# A nanobody against a LysR family regulator

The starting design is a 120-residue nanobody (VHH) that the modelling cannot place with confidence on its target, a LysR family transcriptional regulator from Bacillota. All structures and outcomes here are computed, and experiments might show different effects on binding.

Target: MELRQLSYFTTIVNEGNISQAAKKLNISQPPLSHQMKLLEAELGVTLFERGSRHIRLTPAGKTFYDRALAILDLSQTARTELTAQKQEIQGVVRLGIISSAVDL

Starting nanobody: QVQLQESGGGLVQAGGSLRLSCAASGSTSGIIGMGWYRQAPGKQRELVAAIYRGDLKVYANSVKGRFTISRDNAANTVYLQMNSLKPEDTAVYYCNVRILVDATRFYNYWGQGTQVTVSS

The two are predicted to dock like this:
């Protein structure tokens, strides 16, 4: 499971339309759709309701959306904290890494 | 536009407890997470605790087991129960709200900060 796949998934949901999500991500629809099928296969669940003209999430899709948003936000937070620590760099000391276990 | 109103800071002796609260108002429909950061003098601002959609909670290692984050969804209010306070917890505590503003971007709103001082 890749952060890219989470970004693709959340973008589709947020745009409500796979064509607009592809434009936002600067890629074409076929690789975007393919990555979503790979993600569903890896998770062993269906994230999108079949037969809908508009993007609609299954119950598993709603749960995964909430988790994907949190993972993406924490990833960006970690990067921001590391950038803000450059004033106190001491050799190999790493600060700004969230060292707590994520309580999923 | 989101407005944040923080309360609950103050002076407390080591081993004591405080409860922080932060109410979000305004354009709150895009909130994906709420939480608390802190900044001690001469230190960088650091995450203390956050609560995301679906009740996912995250804590810094230094506070895990002592601090508890919770929320009231109806009031868009987040709470931080701080128990077993140590002098090292002395800092300005900032409420933070994370909002999804377009399909790929998160925006942060910050409170004004509330001082927590833990004396020996």
């Amino acid at each position: 499971m890749e952060l890219r796949q989470l970004s693709y998934f959340t973008t589709i949901v947020n745009e409500g339309n796979i064509s607009q999500a592809a434009k936002k991500l600067n890629i074409s629809q076929p690789p975007l759709s393919h990555q979503m099928k790979l993600l569903e296969a890896e998770l062993g669940v269906t994230l999108f309701e079949r037969g809908s003209r508009h993007i609609r999430l299954t119950p598993a899709g709603k749960t995964f959306y909430d988790r994907a948003l949190a993972i993406l936000d924490l990833s960006q937070t970690a990067r921001t904290e590391l950038t803000a620590q450059k004033q106190e760099i001491q050799g190999v000391v790493r600060l700004g890494i969230i060292s707590s276990a994520v309580d999923l | 536009q989101v407005q944040l109103q923080e309360s609950g800071g103050g002076l407390v002796q080591a081993g004591g407890s405080l409860r922080l609260s932060c109410a979000a108002s305004g354009s709150t429909s895009g909130i994906i997470g709420m939480g608390w950061y802190r900044q001690a003098p001469g230190k960088q601002r650091e995450l203390v605790a956050a609560i995301y959609r679906g009740d996912l909670k995250v804590y810094a290692n230094s506070v895990k087991g002592r601090f508890t984050i919770s929320r009231d969804n109806a009031a868009n209010t987040v709470y931080l129960q701080m128990n077993s306070l140590k002098p090292e917890d002395t800092a300005v505590y900032y409420c933070n709200v994370r909002i999804l503003v377009d399909a790929t971007r998160f925006y942060n709103y910050w409170g004004q900060g509330t001082q927590v001082t833990v004396s020996s």

Numbering runs sequentially along each chain rather than following an antibody scheme. Every replacement is in the nanobody, and each step is made on, and compared with, the best design so far, called the template.

## The CDR2 and CDR3 loops

The first step combines p.Tyr52Leu and p.Arg53Leu in CDR2 with p.Thr104Asn in CDR3, at positions with no assignable contacts. The variant is a poorer predicted binder. Its placement is also uncertain, so no contact explains the drop.

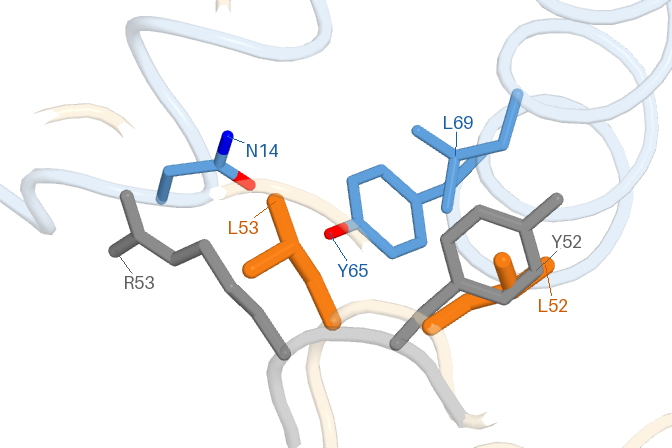
p.Tyr52Leu and p.Arg53Leu near target Asn14, Tyr65 and Leu69, with the old binder laid onto the new pose (old side chains gray, new orange, target residues blue). In every panel, a dashed line is a polar contact in that particular model; the text goes by what most predictions agree on, which may be fewer bonds.

Next come p.Tyr59Trp in CDR2 and p.Arg98Tyr in CDR3, again without known partners. Predicted affinity decreases. The pair adds aromatic bulk and removes a positive charge, but with no reliable pose the cause stays open.

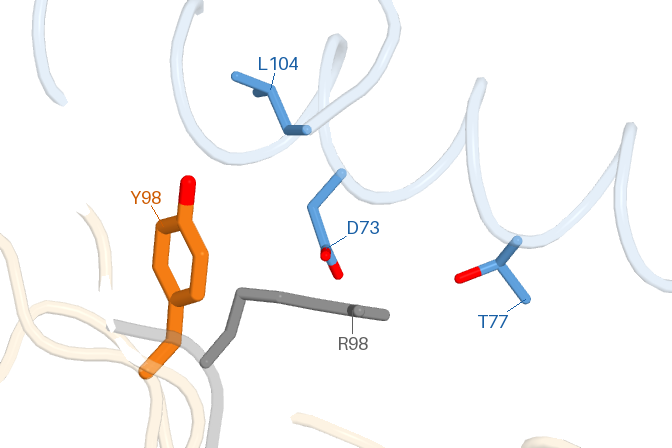
p.Arg98Tyr with target Asp73, Thr77 and Leu104.

The replacements p.Arg105Lys and p.Asn108Gly alter two more CDR3 residues whose surroundings are undefined. This step is predicted to stabilize the complex greatly and becomes the template. A confident pose emerges against the target's helices, yet neither new residue makes a lasting contact. The effect may be indirect, perhaps because glycine lets the loop adopt a more suitable shape.

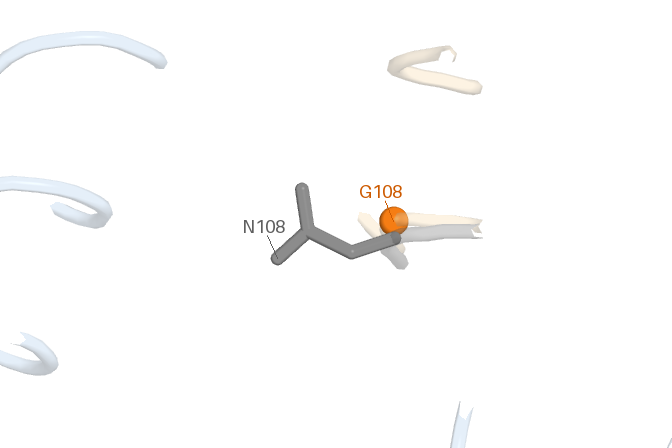
p.Asn108Gly, with the old binder laid onto the new pose and no target residue close enough to draw.

## Around the target's Asp66 and Asp73

The following step makes p.Arg53Lys, p.Arg98Ser and p.Leu100Ile. Arg53 lies against target Tyr65 and forms a salt bridge with Asp66, Arg98 forms one with Asp73, and Leu100 grazes Asn14, Tyr65 and Leu69. Predicted affinity decreases sharply. In a shifted pose, Lys53 and Ile100 only skim the surface, Ser98 hydrogen-bonds to Asp73, and framework Tyr37 trades a hydrogen bond to target Glu81 for contact with Thr77. Losing the charge pairing probably contributes.

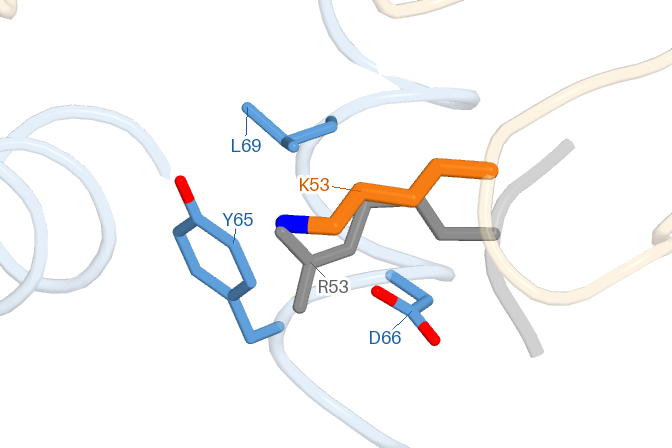
p.Arg53Lys with target Tyr65, Asp66 and Leu69.

## CDR3 and the neighboring loops

At the CDR3 tip, Ala103 hydrogen-bonds through its backbone to target Asn14 and Thr104 rests on Thr11, while Tyr107 has no regular partner. Together, p.Ala103Lys, p.Thr104Pro and p.Tyr107Trp are predicted to diminish binding. The nanobody moves, bringing Lys103 against target Lys24, Pro104 against Ser7, and Trp107 against Ala101 and Val102. Neighboring positive charges and a proline-constrained backbone may outweigh the new packing.

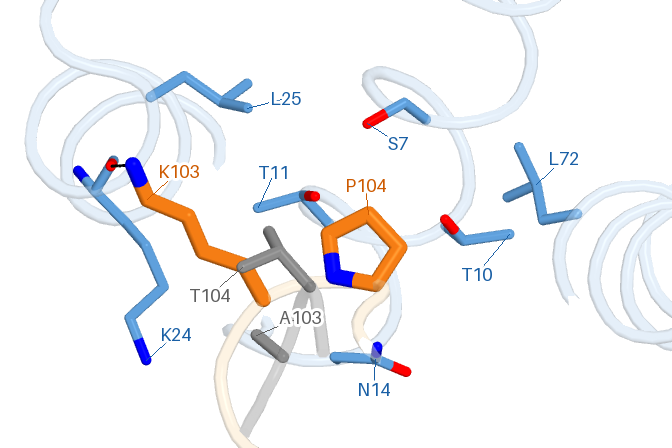
p.Ala103Lys and p.Thr104Pro with target residues including Ser7, Thr11, Asn14 and Lys24.

Another CDR3 step brings p.Leu100Ala, p.Phe106Trp and p.Tyr109Arg. Leu100 and Tyr109 make only glancing contacts, the latter with target Ala101, whereas Phe106 covers Leu69, Leu72 and Asp73 and hydrogen-bonds through its backbone to Gln76. The result is a much poorer predicted binder with no dependable placement. Tryptophan may be too large for this site, though the other replacements could be responsible.

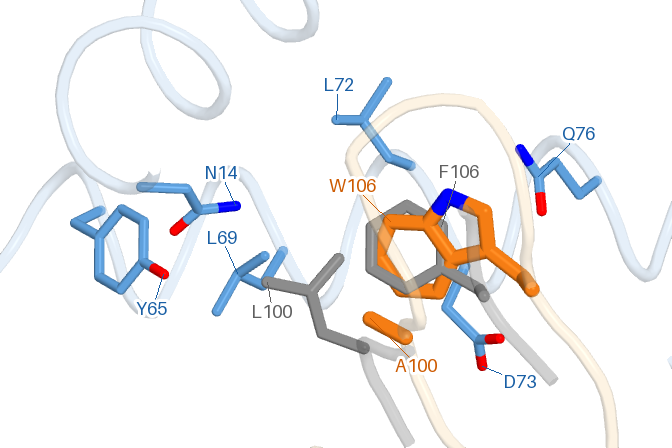
p.Phe106Trp and p.Leu100Ala with target residues including Leu69, Leu72, Asp73 and Gln76.

The set p.Ile32Leu, p.Tyr52Met and p.Phe106His reaches all three loops. CDR1's Ile32 contacts target Leu69 and Asp73, Tyr52 lies over Ala70 and Leu74 while hydrogen-bonding to Asp73, and Phe106 covers the leucine patch. These replacements are predicted to destabilize the complex severely, and the pose becomes uncertain. Methionine lacks tyrosine's hydroxyl and histidine is more polar than phenylalanine, so the fit around Asp73 probably suffers from several sides.

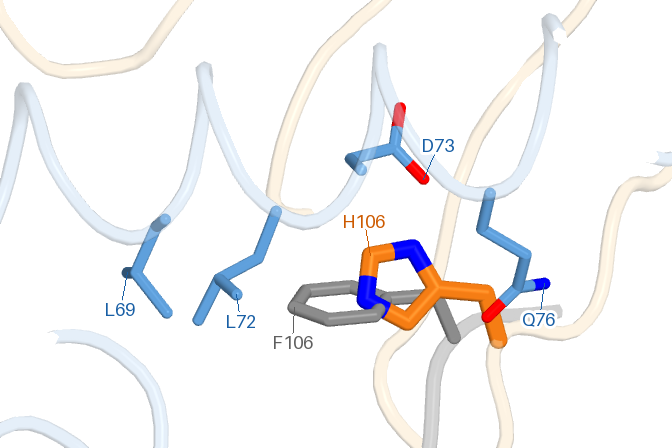
p.Phe106His with target Leu69, Leu72, Asp73 and Gln76, the variant laid onto the earlier pose.

With p.Arg53Tyr, p.Asp102Glu and p.Tyr107Thr, the residues replaced are the salt-bridge partners of target Asp66 and Lys24, and an unengaged tyrosine. Predicted affinity decreases. Tyr53 and Glu102 merely brush those partners, Thr107 stays free, and the pose slides, moving Thr104 from target Thr11 to Ser7. Glutamate keeps the charge, so its extra length may spoil the pairing with Lys24.

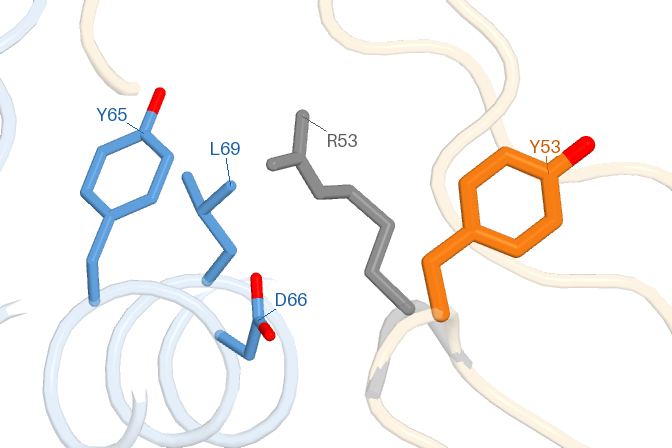
p.Arg53Tyr with target Tyr65, Asp66 and Leu69.

Then come p.Tyr52Phe, p.Gly54Asp and p.Phe106Ala. Tyr52 and Phe106 both contact target Asp73, and Gly54 sits lightly beside Asp66 and Arg67. Predicted affinity falls steeply, and the nanobody can no longer be placed reliably. Removing a hydrogen-bonding hydroxyl and a whole aromatic ring plausibly costs a great deal, although the aspartate may contribute too.

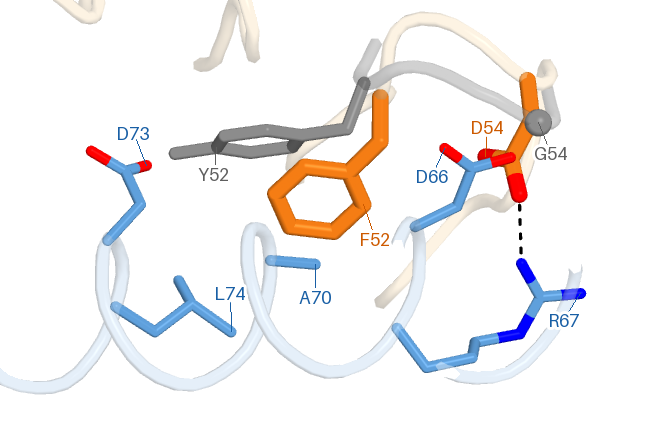
p.Tyr52Phe and p.Gly54Asp with target Asp66, Arg67, Ala70, Asp73 and Leu74.

## Toward the target's Leu74, Lys24 and Ser7

The next step joins p.Val58Ile, p.Ala103Val and p.Thr104Ser. Val58 only just reaches target Leu74, Ala103 has its backbone bond to Asn14, and Thr104 contacts Thr11. The combination is predicted to boost binding and is carried forward as the template. In an adjusted pose, Ile58 meets Leu74 fully, Val103 lies against Lys24 and Leu25, and Ser104 hydrogen-bonds to Ser7. Slightly larger hydrophobic groups and a well-placed hydroxyl may together outweigh the loss of Tyr37's bond to target Glu81.

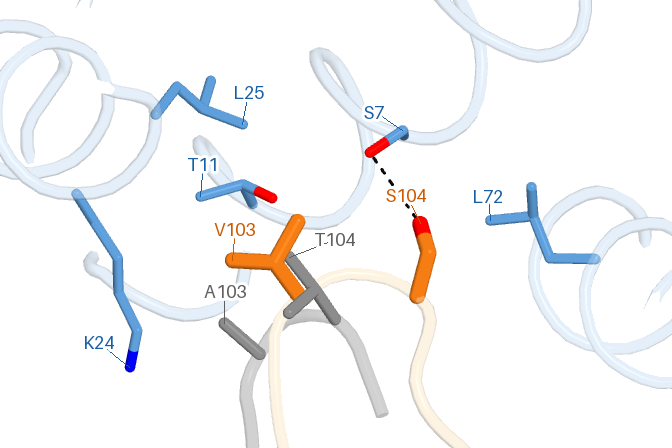
p.Ala103Val and p.Thr104Ser with target Ser7, Thr11, Lys24, Leu25 and Leu72, the old binder laid onto the new pose.

In CDR2, p.Tyr52Phe, p.Arg53Asp and p.Leu56Gln replace residues that engage target Asp73, Asp66 and Arg67, respectively. The variant is a far poorer predicted binder, without a settled pose. Phenylalanine cannot make Tyr52's hydrogen bond, Asp53 could repel Asp66, and glutamine offers Arg67 less nonpolar surface.

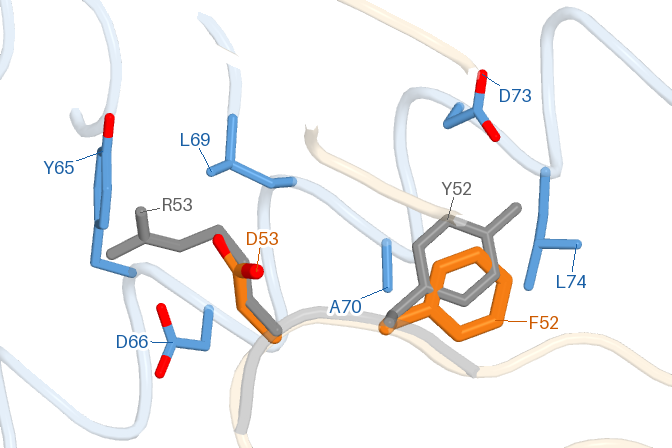
p.Tyr52Phe and p.Arg53Asp with target residues including Asp66 and Asp73, the variant laid onto the earlier pose.

## CDR1 and the helical face

The CDR1 pair p.Ser29Asp and p.Gly30Asn alters residues with no persistent target contact. Predicted affinity is essentially unchanged, and the template stays. Although the pose shifts, neither new side chain engages the target, which probably explains the tolerance.

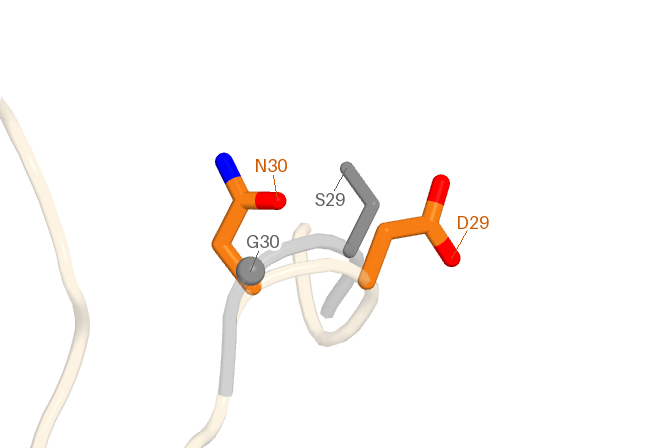
p.Ser29Asp and p.Gly30Asn, with no target residue close enough to draw.

In CDR3, p.Val103Leu and p.Phe106Glu replace the valine against target Lys24 and Leu25 and the ring against Leu72, Asp73 and Gln76. They are predicted to diminish binding markedly. No trustworthy pose remains. A carboxylate between a leucine and an aspartate is the likelier problem, but Leu103 is not tested alone.

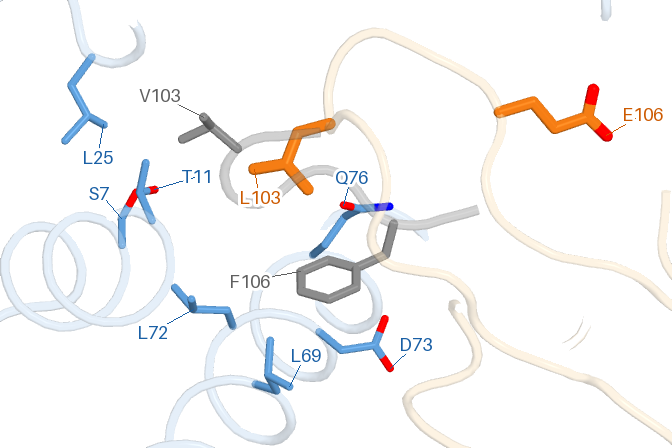
p.Phe106Glu and p.Val103Leu with target residues including Leu25, Leu72 and Asp73, the variant laid onto the earlier pose.

The following set is p.Gly33Ala, p.Arg53Asn and p.Tyr107Glu. Only Arg53 has steady contacts, lying on target Tyr65 and pairing with Asp66. Predicted affinity increases, making this the template. Asn53 just grazes Asp66 and Arg67, Ala33 and Glu107 remain unengaged, and Val103 loses touch with Leu25. The contacts do not explain the gain, though alanine might steady CDR1. The Asp66 salt bridge appears dispensable in this combination.

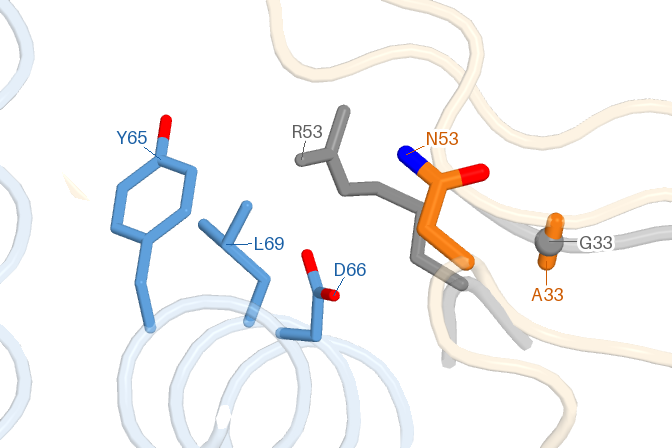
p.Arg53Asn and p.Gly33Ala with target Tyr65, Asp66 and Leu69.

## Around the target's Arg67, Leu69 and Ala70

Gly54 now hydrogen-bonds through its backbone to target Arg67, Leu100 rests on Leu69, and Asp102 pairs with Lys24. Introducing p.Gly54Asp, p.Leu100Ser and p.Asp102Gly is predicted to destabilize the complex strongly. Asp54 gains a salt bridge to Arg67, but Leu56 loses its contact there, Ser100 only brushes Asn14, and Gly102 has no steady partner. The new charge pair apparently cannot compensate for the lost contacts.

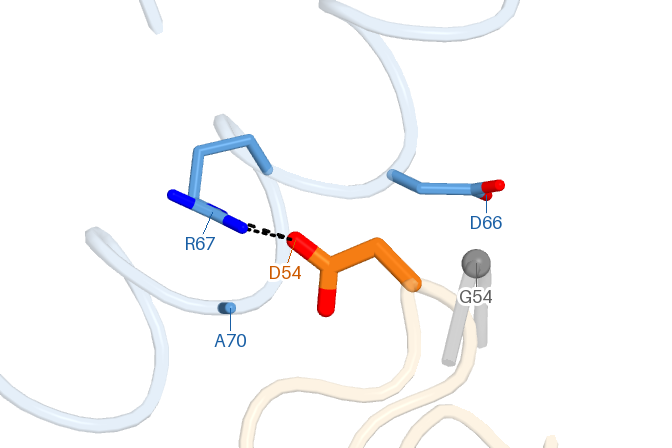
p.Gly54Asp with target Asp66, Arg67 and Ala70.

Larger side chains arrive with p.Gly54Tyr, p.Leu100Phe and p.Ser104Arg, replacing the partners of target Arg67, Leu69 and Ser7. Predicted affinity drops substantially. In the shifted pose, Tyr54 skims the surface around Asp66 and Phe100 contacts Asn14 and Leu69. Arg104 lies against Ser7 and Leu72 but approaches target Arg79. Charge repulsion and lost hydrogen bonds are plausible causes.

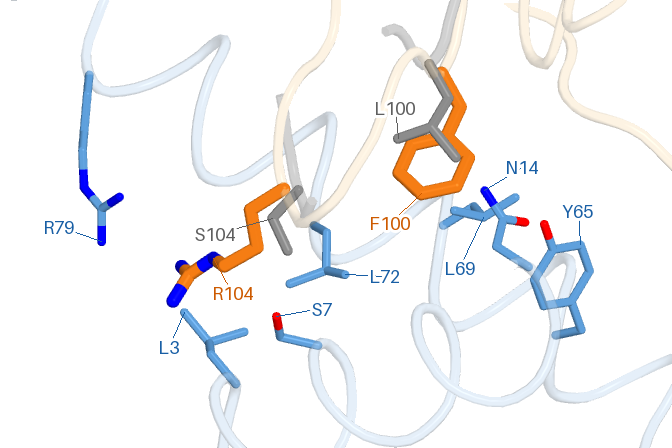
p.Ser104Arg and p.Leu100Phe with target residues including Ser7, Asn14, Leu69 and Arg79.

The replacements p.Ile58Tyr, p.Arg98Ile and p.Ser104Ile act on residues that contact target Leu74, pair with Asp73 and hydrogen-bond to Ser7, respectively. This is a much poorer predicted binder, and its orientation is unresolved. Isoleucine can supply neither polar interaction, and tyrosine may crowd Leu74.

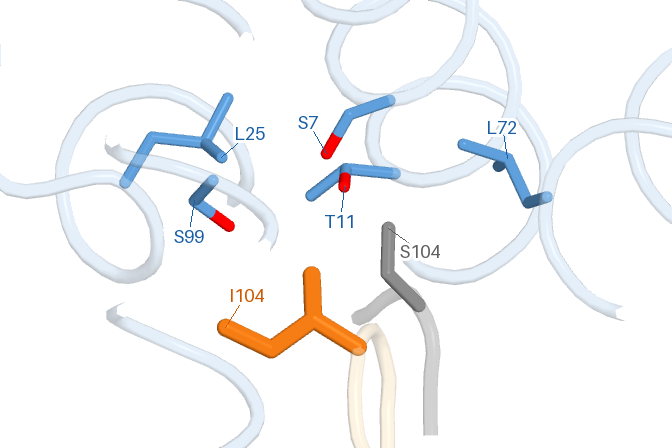
p.Ser104Ile with target Ser7, Thr11, Leu25, Leu72 and Ser99.

With p.Tyr52Asn, p.Leu56Glu and p.Val103Glu, polar groups replace the ring over target Ala70 and Leu74 and the side chains against Arg67 and Lys24. The step is predicted to diminish binding greatly, leaving no credible pose. Although glutamates complement those basic residues in charge, the lost nonpolar packing may matter more.

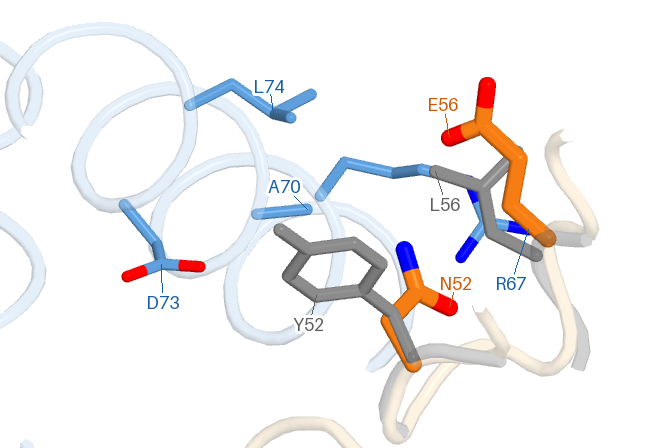
p.Tyr52Asn and p.Leu56Glu with target Arg67, Ala70, Asp73 and Leu74, the variant laid onto the earlier pose.

The pair p.Tyr52Trp and p.Leu100Glu replaces the tyrosine bonded to target Asp73 and the leucine against Leu69. Predicted affinity decreases steeply. The pose shifts, with Trp52 on Asp66 and Ala70 and Glu100 hydrogen-bonded to Asn14. CDR2 gains backbone bonds to Asp66, but Ile32 and Arg98 no longer lie against Asp73, and Asp102 loses its salt bridge to Lys24. The replacements seem to pull the nanobody out of register.

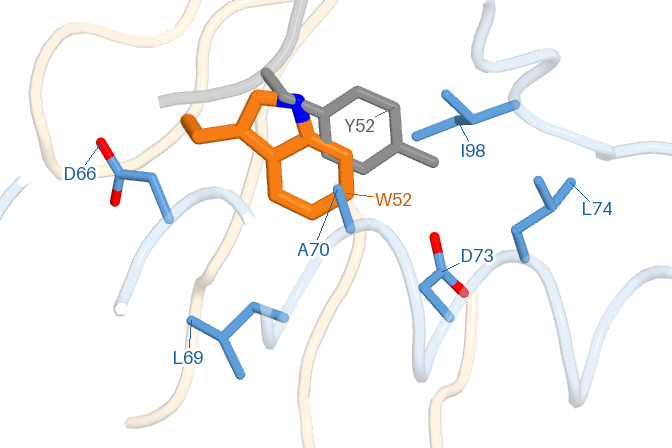
p.Tyr52Trp with target residues including Asp66, Ala70, Asp73 and Leu74.

## What this target wants from a binder

The best design carries p.Gly33Ala, p.Arg53Asn, p.Val58Ile, p.Ala103Val, p.Thr104Ser, p.Arg105Lys, p.Tyr107Glu and p.Asn108Gly. It is a far better predicted binder than the start, with a confidently modelled interface.

Final nanobody: QVQLQESGGGLVQAGGSLRLSCAASGSTSGIIAMGWYRQAPGKQRELVAAIYNGDLKIYANSVKGRFTISRDNAANTVYLQMNSLKPEDTAVYYCNVRILVDVSKFEGYWGQGTQVTVSS

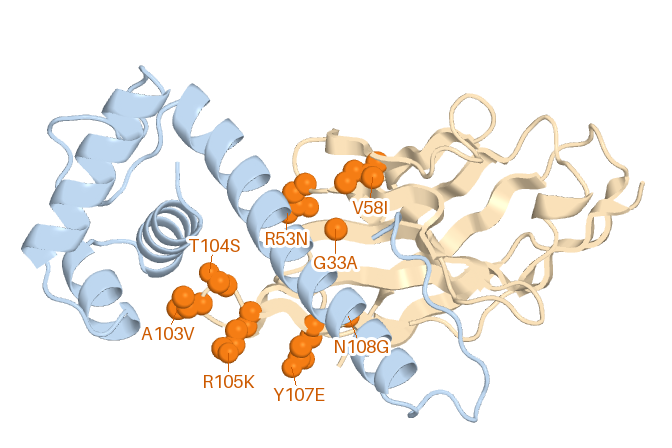
The final complex, with the target pale blue, the nanobody pale orange and side chains that differ from the start as orange spheres.

The predictions favor surrounding target Asp73 with a hydrogen-bonding tyrosine at nanobody position 52, an arginine at 98, and nonpolar packing from Ile32 and Phe106. Phe106 also covers target Leu69 and Leu72 and bonds through its backbone to Gln76.

Around that center, they favor medium-sized aliphatic side chains: Leu56 on target Arg67, Ile58 on Leu74, Leu100 on Leu69 and Val103 on Lys24. Short residues supply the outer polar links, with Gly54's backbone bonded to target Arg67, Asp102 paired with Lys24 and Ser104 bonded to Ser7. Lys105 and Gly108 are worth keeping together despite having no steady contacts.

The predictions disfavor replacing Tyr52 or Phe106, even with other aromatics, removing the charge at 98, trading nonpolar contacts for charged groups, and adding bulk at 54 or 104. Because every step changes several residues, these preferences are inferred from combinations, and no single replacement's effect is isolated.